Mutating a nanobody against an Enterobacterales GAF domain-containing protein

The starting design is a 113-residue nanobody that sits across loops and a helix of its target, a GAF domain-containing protein from Enterobacterales.

Target sequence: MSEHLFRTNRLHSLYEALVHHASSPQVAFTTLLEEGLAAFDMTLGIISQIVDNRYTLLAVSPCQEDITPGMTFDIQDTYCQLVVQKGRIISVLNAGKHPDLKTHPVYRQMRLESYISAPLWVRGKIWGTINFSSTEIRT

Starting nanobody: QVQLQESGGGLVQAGGSLRLSCAASGNLSKFFGMGWYRQAPGKEREFVAAIYRDGATNYADSVKGRFTISRDNAKNTVYLQMNSLKPEDTAVYYCASLARQYWGQGTQVTVSS

A model of the two together, with the target as the first chain:
């Protein structure tokens, strides 16, 4: 199994757990993010909600003071615009060489090089995303 | 609510040096990252440098080798050491969190030829 396919299957498993336990408390979101950070060897994990192109952070791990739940962004100012556009899992190993991300303002400012993200579907619509990222390239 | 305050700007001759400081009210060891941005008159604000929680740094090509970003978590302060200054470095310099939610009010740097 390729590294990309392995990561995609792991993210599908986390997605299914979240969907089947959507009534879980906020602590479950944080635990899921911590597990995903370890599983994908990433340094920033986020669960977000998307409403009318507004991207709102619901959970962030590890705890940060400058990136916190409740913050909102335009979806176009996040990598997750690719998730909404494609409607599927997005995996990026080197954002600096990605045709859509290498010029993205978030890349230039945050230098998130690696990224894996899945849409969270509710009633046939993308409700939000779960994603993991790092400043380091992955191979 | 994080508050950021820049200091250290001023007038300097070309080839000179300045050190900017950015004092944060929050705990910098728990920030994802901090950056410096600058805006010259009539131009859009541009990225200068970033420092991340893990100590990694990133620079705009125009300042690589001349500017150094650093951080002192005990003092809750981020620094920008600017060496070999050029007239085109003249701008208002801002510190900000990398998610761009928190900004300082800026400090003027003027480089005379």
């Amino acid at each position: 199994m390729s590294e990309h396919l392995f990561r995609t299957n792991r993210l599908h498993s986390l997605y299914e757990a979240l969907v089947h336990h959507a009534s879980s408390p906020q602590v479950a979101f944080t635990t899921l993010l911590e597990e995903g950070l370890a599983a994908f060897d990433m340094t920033l994990g986020i669960i977000s909600q998307i409403v009318d192109n507004r991207y709102t952070l619901l959970a962030v791990s590890p705890c940060q003071e400058d990136i916190t739940p409740g913050m909102t962004f335009d979806i176009q100012d996040t990598y997750c615009q690719l998730v909404v556009q494609k409607g599927r899992i997005i995996s990026v190993l080197n954002a600096g060489k990605h045709p859509d991300l290498k010029t993205h303002p978030v890349y230039r400012q945050m230098r998130l090089e690696s990224y894996i993200s899945a849409p969270l579907w509710v009633r046939g619509k993308i409700w939000g995303t779960i994603n993991f990222s790092s400043t380091e390239i992955r191979t | 609510q994080v508050q950021l305050q820049e200091s250290g700007g001023g007038l300097v001759q070309a080839g000179g040096s300045l050190r900017l400081s950015c004092a944060a009210s929050g705990n910098l060891s728990k920030f994802f990252g901090m950056g410096w941005y600058r805006q010259a008159p009539g131009k859009e604000r541009e990225f200068v440098a970033a420092i991340y929680r893990d100590g990694a740094t990133n620079y705009a090509d125009s300042v690589k080798g001349r500017f150094t970003i650093s951080r002192d978590n005990a003092k809750n302060t981020v620094y920008l050491q600017m060496n070999s200054l050029k007239p085109e470095d003249t701008a208002v310099y801002y510190c900000a969190s990398l998610a761009r939610q928190y900004w300082g009010q800026g400090t003027q740097v003027t480089v005379s030829s």

Residues are numbered sequentially along each chain, not by an antibody scheme. All structures and binding outcomes here are computed predictions, and none comes from an experiment.

CDR1 lies along the acidic target residues E65 and D66, with its F32 against a hydrophobic patch of target L44, I67, M110 and L112. In CDR2, Y52 and N58 meet target R111, while framework Y37 and CDR3 residue R100 touch target Q109. Each variant is made from the working design, the best so far, and compared with it. Mutations always refer to the nanobody.

1. G26Y, N58Q and A99W together are expected to reduce affinity sharply. Beforehand, N58 hydrogen-bonds to target R111, while the small G26 and A99 only graze the target. Crowding by the new aromatic rings is plausible, but the variant has no reliable pose in which to check this.

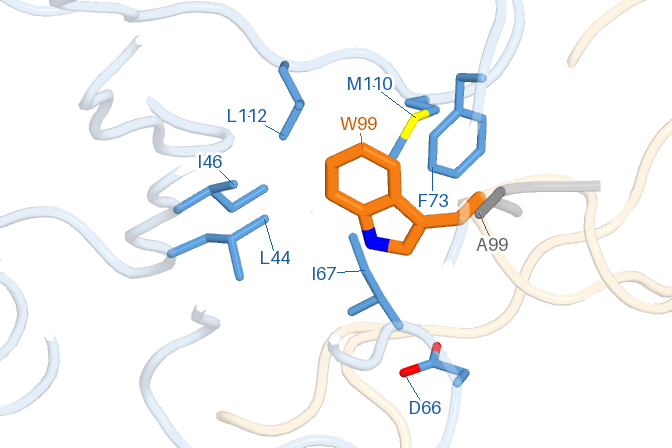
A99W is shown near target D66, I67, F73 and M110, with the old side chain gray, the new one orange and target residues blue. Only one of the repeated predictions is pictured each time, with dashes for its possible hydrogen bonds; the discussion ignores those that don't recur across predictions.

2. Combining K30R, G33P and Y52I is also expected to reduce affinity greatly, and the binding geometry becomes uncertain. The G33 backbone had bonded to target D66, and Y52 to the backbone of target M110. Proline lacks an amide hydrogen and isoleucine a hydroxyl, so either could cost a hydrogen bond.

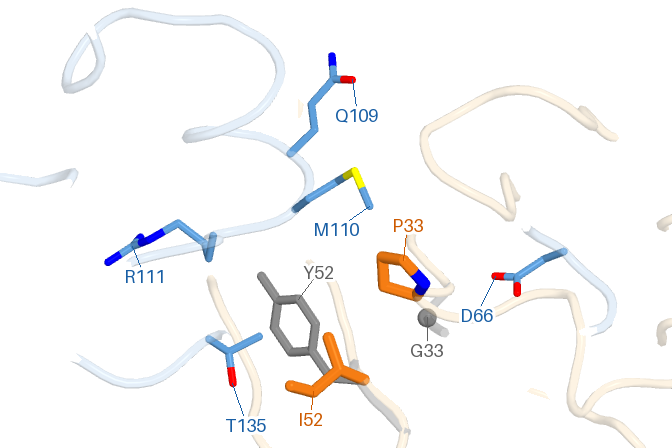
Y52I and G33P are overlaid on the earlier pose beside target D66, M110 and R111.

3. D54P with S97T is expected to reduce affinity. Proline removes a negative charge near target E136, threonine fits more closely against target D66, and nanobody F47 gains contact with target Q109. These apparently helpful changes do not explain the loss.

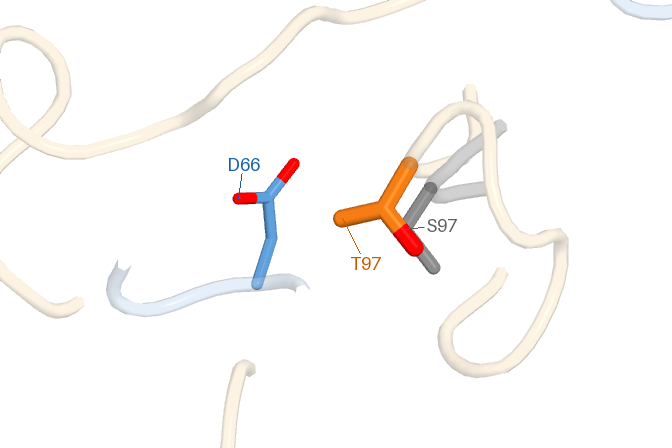
S97T is shown beside target D66.

4. Y102L is expected to leave affinity about the same and is not kept. The tyrosine only brushes target E65 and D66, and leucine makes no lasting contact. Elsewhere, nanobody E44 gains a salt bridge to target R108 while nanobody N27 and G33 lose backbone hydrogen bonds, changes that may offset each other.

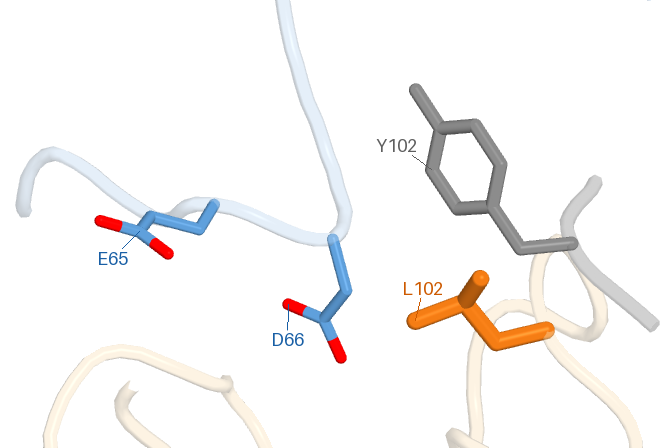
Y102L is shown with target E65 and D66.

5. N27L alone is expected to reduce affinity severely. The N27 backbone had bonded to target E65, and the variant cannot be placed with confidence. Variant 4 loses that bond without penalty, so the cause may lie elsewhere, perhaps in how asparagine shapes CDR1.

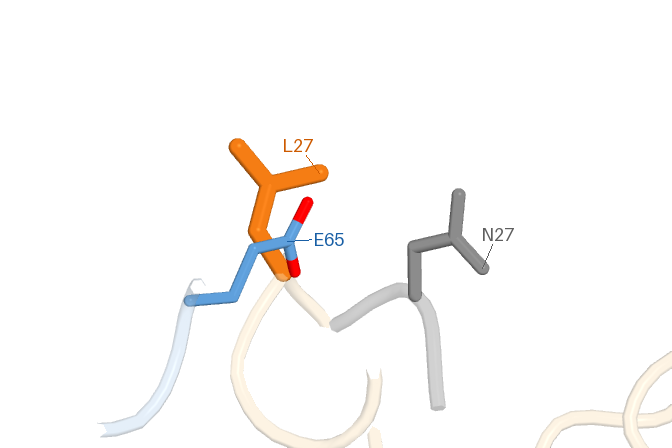
N27L is overlaid on the earlier pose next to target E65.

6. L28I, K30R and A56N together are expected to enhance affinity, and this variant becomes the working design. R30 keeps the lysine's backbone hydrogen bond with target E65 and adds a salt bridge to it. I28 stays off the target, and N56 just reaches target E136. In the framework, Y37 gains a hydrogen bond to target Q109 and E44 pairs with target R108, although nanobody N27 and G33 lose their backbone bonds. Arginine's pairing with the acidic loop is a likely contributor, but no mutation is isolated.

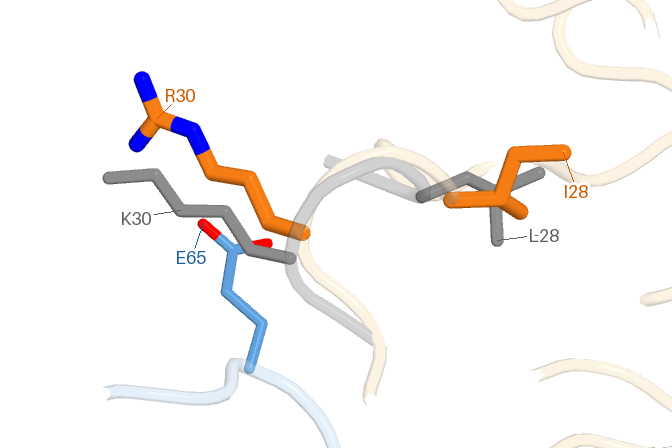
K30R and L28I are shown with target E65.

7. R30N, F31K and R100Y are expected to reduce affinity steeply, and no dependable pose emerges. Asparagine cannot keep the salt bridge to target E65, lysine replaces a ring lying against target E65 and D66, and tyrosine removes a positive charge beside D66. Any of these could contribute.

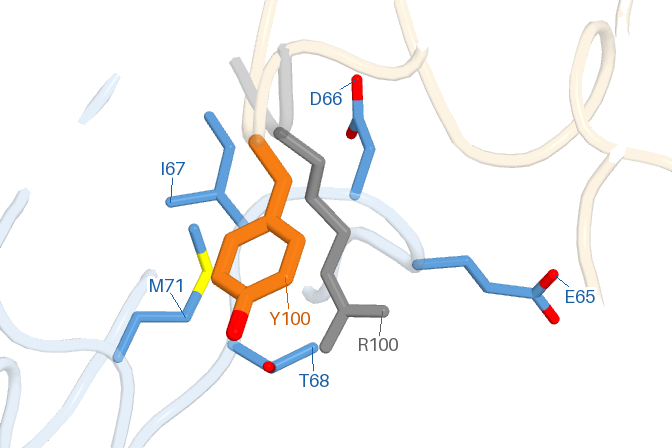
R100Y is overlaid on the earlier pose near target D66, I67 and M71.

8. The combination of F32Y, Y59A and A99F is expected to reduce affinity. Y32 hydrogen-bonds to target T43 but gives up target I67 and M110, which now touch nanobody F99. The A59 backbone bonds to target R111, while the framework's hydrogen bond to target Q109 and salt bridge to target R108 disappear. The new contacts apparently fail to repay those lost.

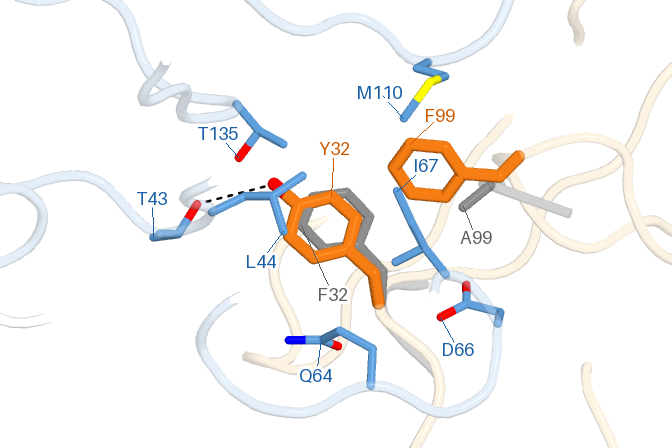
F32Y and A99F are shown among target T43, L44, I67 and M110.

9. F31L with A99S is expected to enhance affinity, and both are carried forward. L31 still rests against target D66 but no longer against target E65. A99 had touched target D66 and I67, whereas S99 hydrogen-bonds to D66. A small hydroxyl suits that carboxylate and may explain the gain, though the leucine could share the credit.

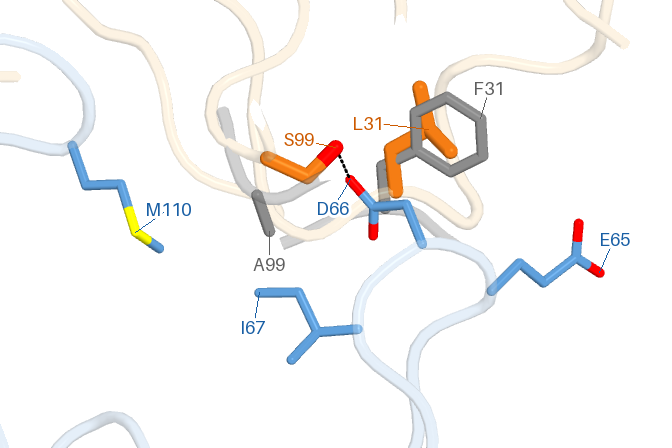
A99S and F31L are shown near target E65, D66 and I67.

10. R100G is expected to enhance affinity further and joins the working design. The arginine had leaned on target Q109, which glycine scarcely reaches, and nanobody W103 also loses contact with Q109. The contacts do not account for the improvement; glycine may let CDR3 adopt a less strained shape.

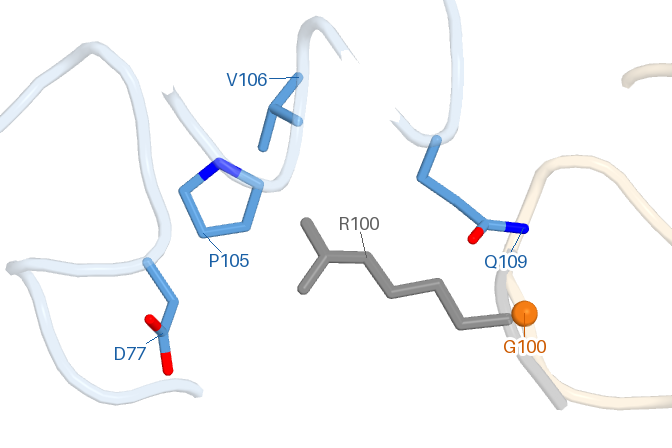
R100G is shown with target D77, P105, V106 and Q109.

11. Pairing F32D with S99L is expected to reduce affinity greatly. D32 keeps a backbone bond to target D66 but abandons the hydrophobic patch and brings a like charge close to that aspartate. L99 touches target D66 and M110 without serine's hydrogen bond, and nanobody R30, Y52 and R53 lose hydrogen bonds too. Lost burial and charge repulsion are probable causes.

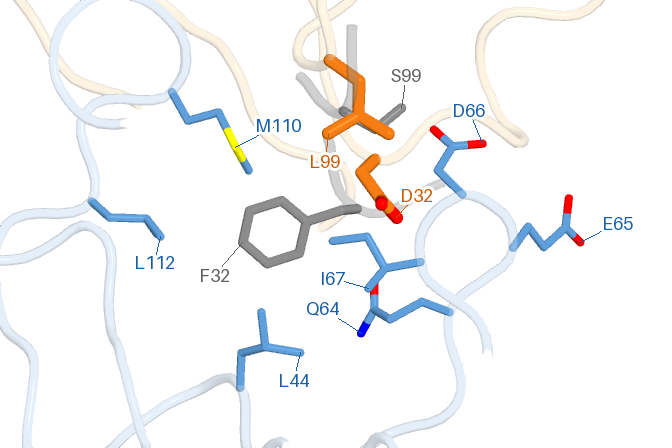
F32D and S99L are shown among target L44, D66, I67, M110 and L112.

12. On its own, S97Q is expected to reduce affinity sharply. The S97 backbone hydrogen-bonds to target Q109 in the working design, but with glutamine the nanobody finds no convincing placement. This position may have little room for a longer side chain.

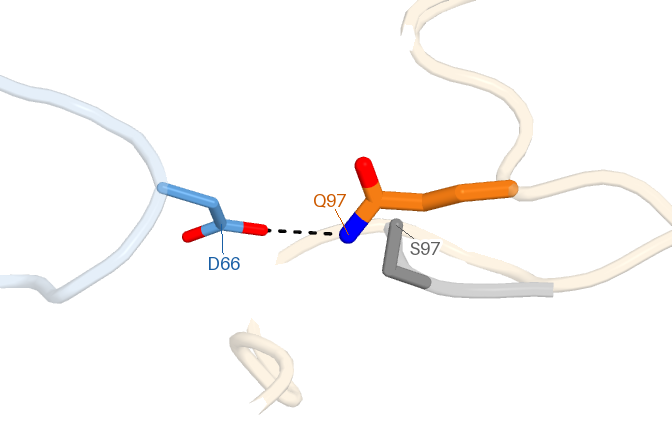
S97Q is shown near target D66.

13. L31K is expected to reduce affinity by a wide margin. Leucine had lain against target D66, and lysine yields no trustworthy pose despite its complementary charge. Since phenylalanine and leucine are both accommodated, the position seems to need a hydrophobic side chain, which could also explain variant 7.

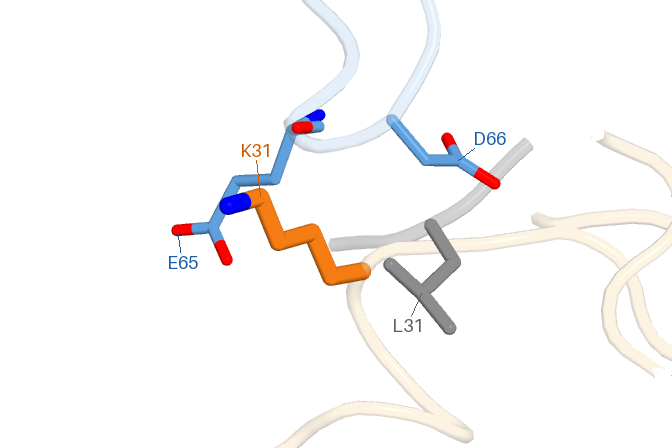
L31K is overlaid on the earlier pose beside target E65 and D66.

14. Together, Y52R, S99A and Q101N are expected to reduce affinity strongly. Y52 had hydrogen-bonded to the backbone of target M110 and R111; arginine bonds to target T43 instead, and nanobody N58 also loses its bond to the R111 backbone. A99 and N101 both touch target D66, but serine's hydrogen bond is gone. The lost polar contacts probably outweigh the new ones.

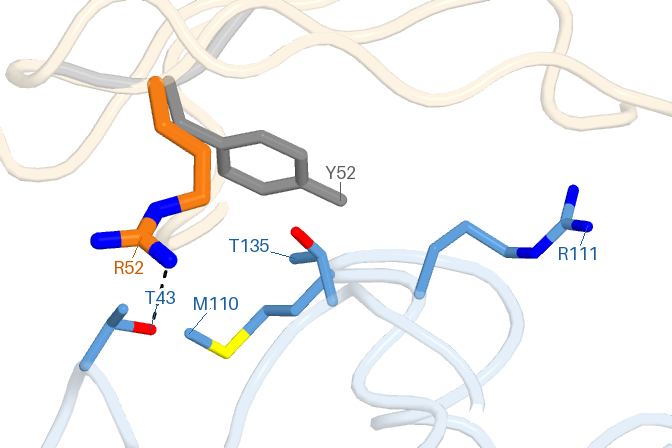
Y52R is shown with target T43, M110, R111 and T135.

15. F32N with S97H is expected to reduce affinity severely, leaving the pose unresolved. Asparagine takes away the ring that covered the target's hydrophobic patch, and histidine enlarges a position where glutamine already fared badly. Either might be enough.

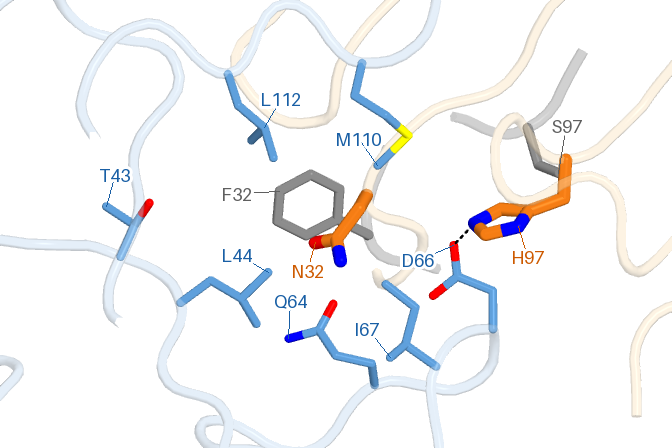
F32N and S97H are shown near target L44, D66, I67, M110 and L112.

16. S97R and L98V are likewise expected to reduce affinity greatly, with no reliable pose. L98 had only skimmed target Q109 and M110, while the S97 backbone bonded to Q109. Given the other substitutions for that serine, arginine is the likelier cause, although valine is not tested separately.

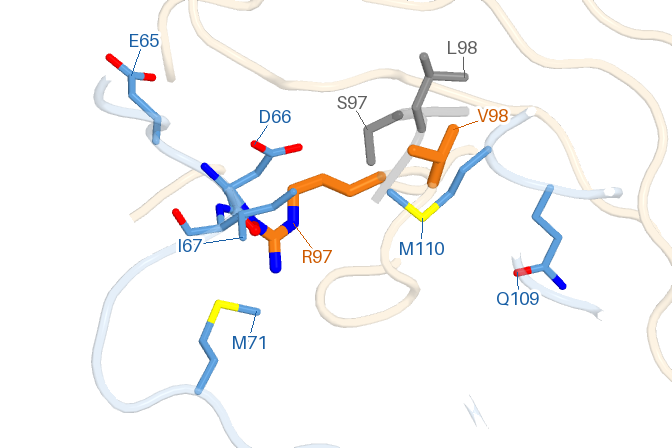
S97R and L98V are shown with target D66, I67, Q109 and M110.

The best design is variant 10, which carries L28I, K30R, F31L, A56N, A99S and R100G. Its interface is modelled with confidence, and its predicted binding is far better than that of the starting design.

Final nanobody: QVQLQESGGGLVQAGGSLRLSCAASGNISRLFGMGWYRQAPGKEREFVAAIYRDGNTNYADSVKGRFTISRDNAKNTVYLQMNSLKPEDTAVYYCASLSGQYWGQGTQVTVSS

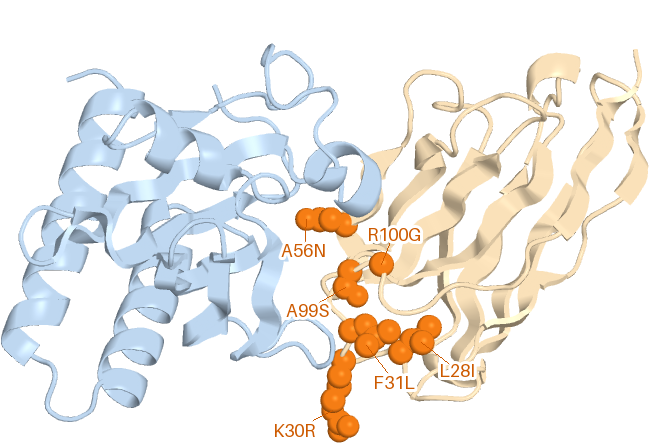
The final complex is shown with the target pale blue, the nanobody pale orange and the side chains that differ from the start as orange spheres.

The predictions favor a binder with a hydrophobic anchor surrounded by polar contacts. Nanobody F32 provides the anchor against target L44, I67, M110 and L112. Along the acidic loop, they favor arginine at binder position 30 for target E65, with a hydrophobic residue at 31 and a small hydrogen-bond donor at 99 for target D66. Nanobody Y52 and N58 hold the target backbone around R111, while framework Y37 and E44 engage target Q109 and R108, respectively.

Single mutations support keeping asparagine at binder position 27, serine at 97 and glycine at 100, and avoiding lysine at 31 despite the acids nearby. Less directly, the combined mutations argue against polar replacements for F32, bulky residues at 99 and the loss of Y52.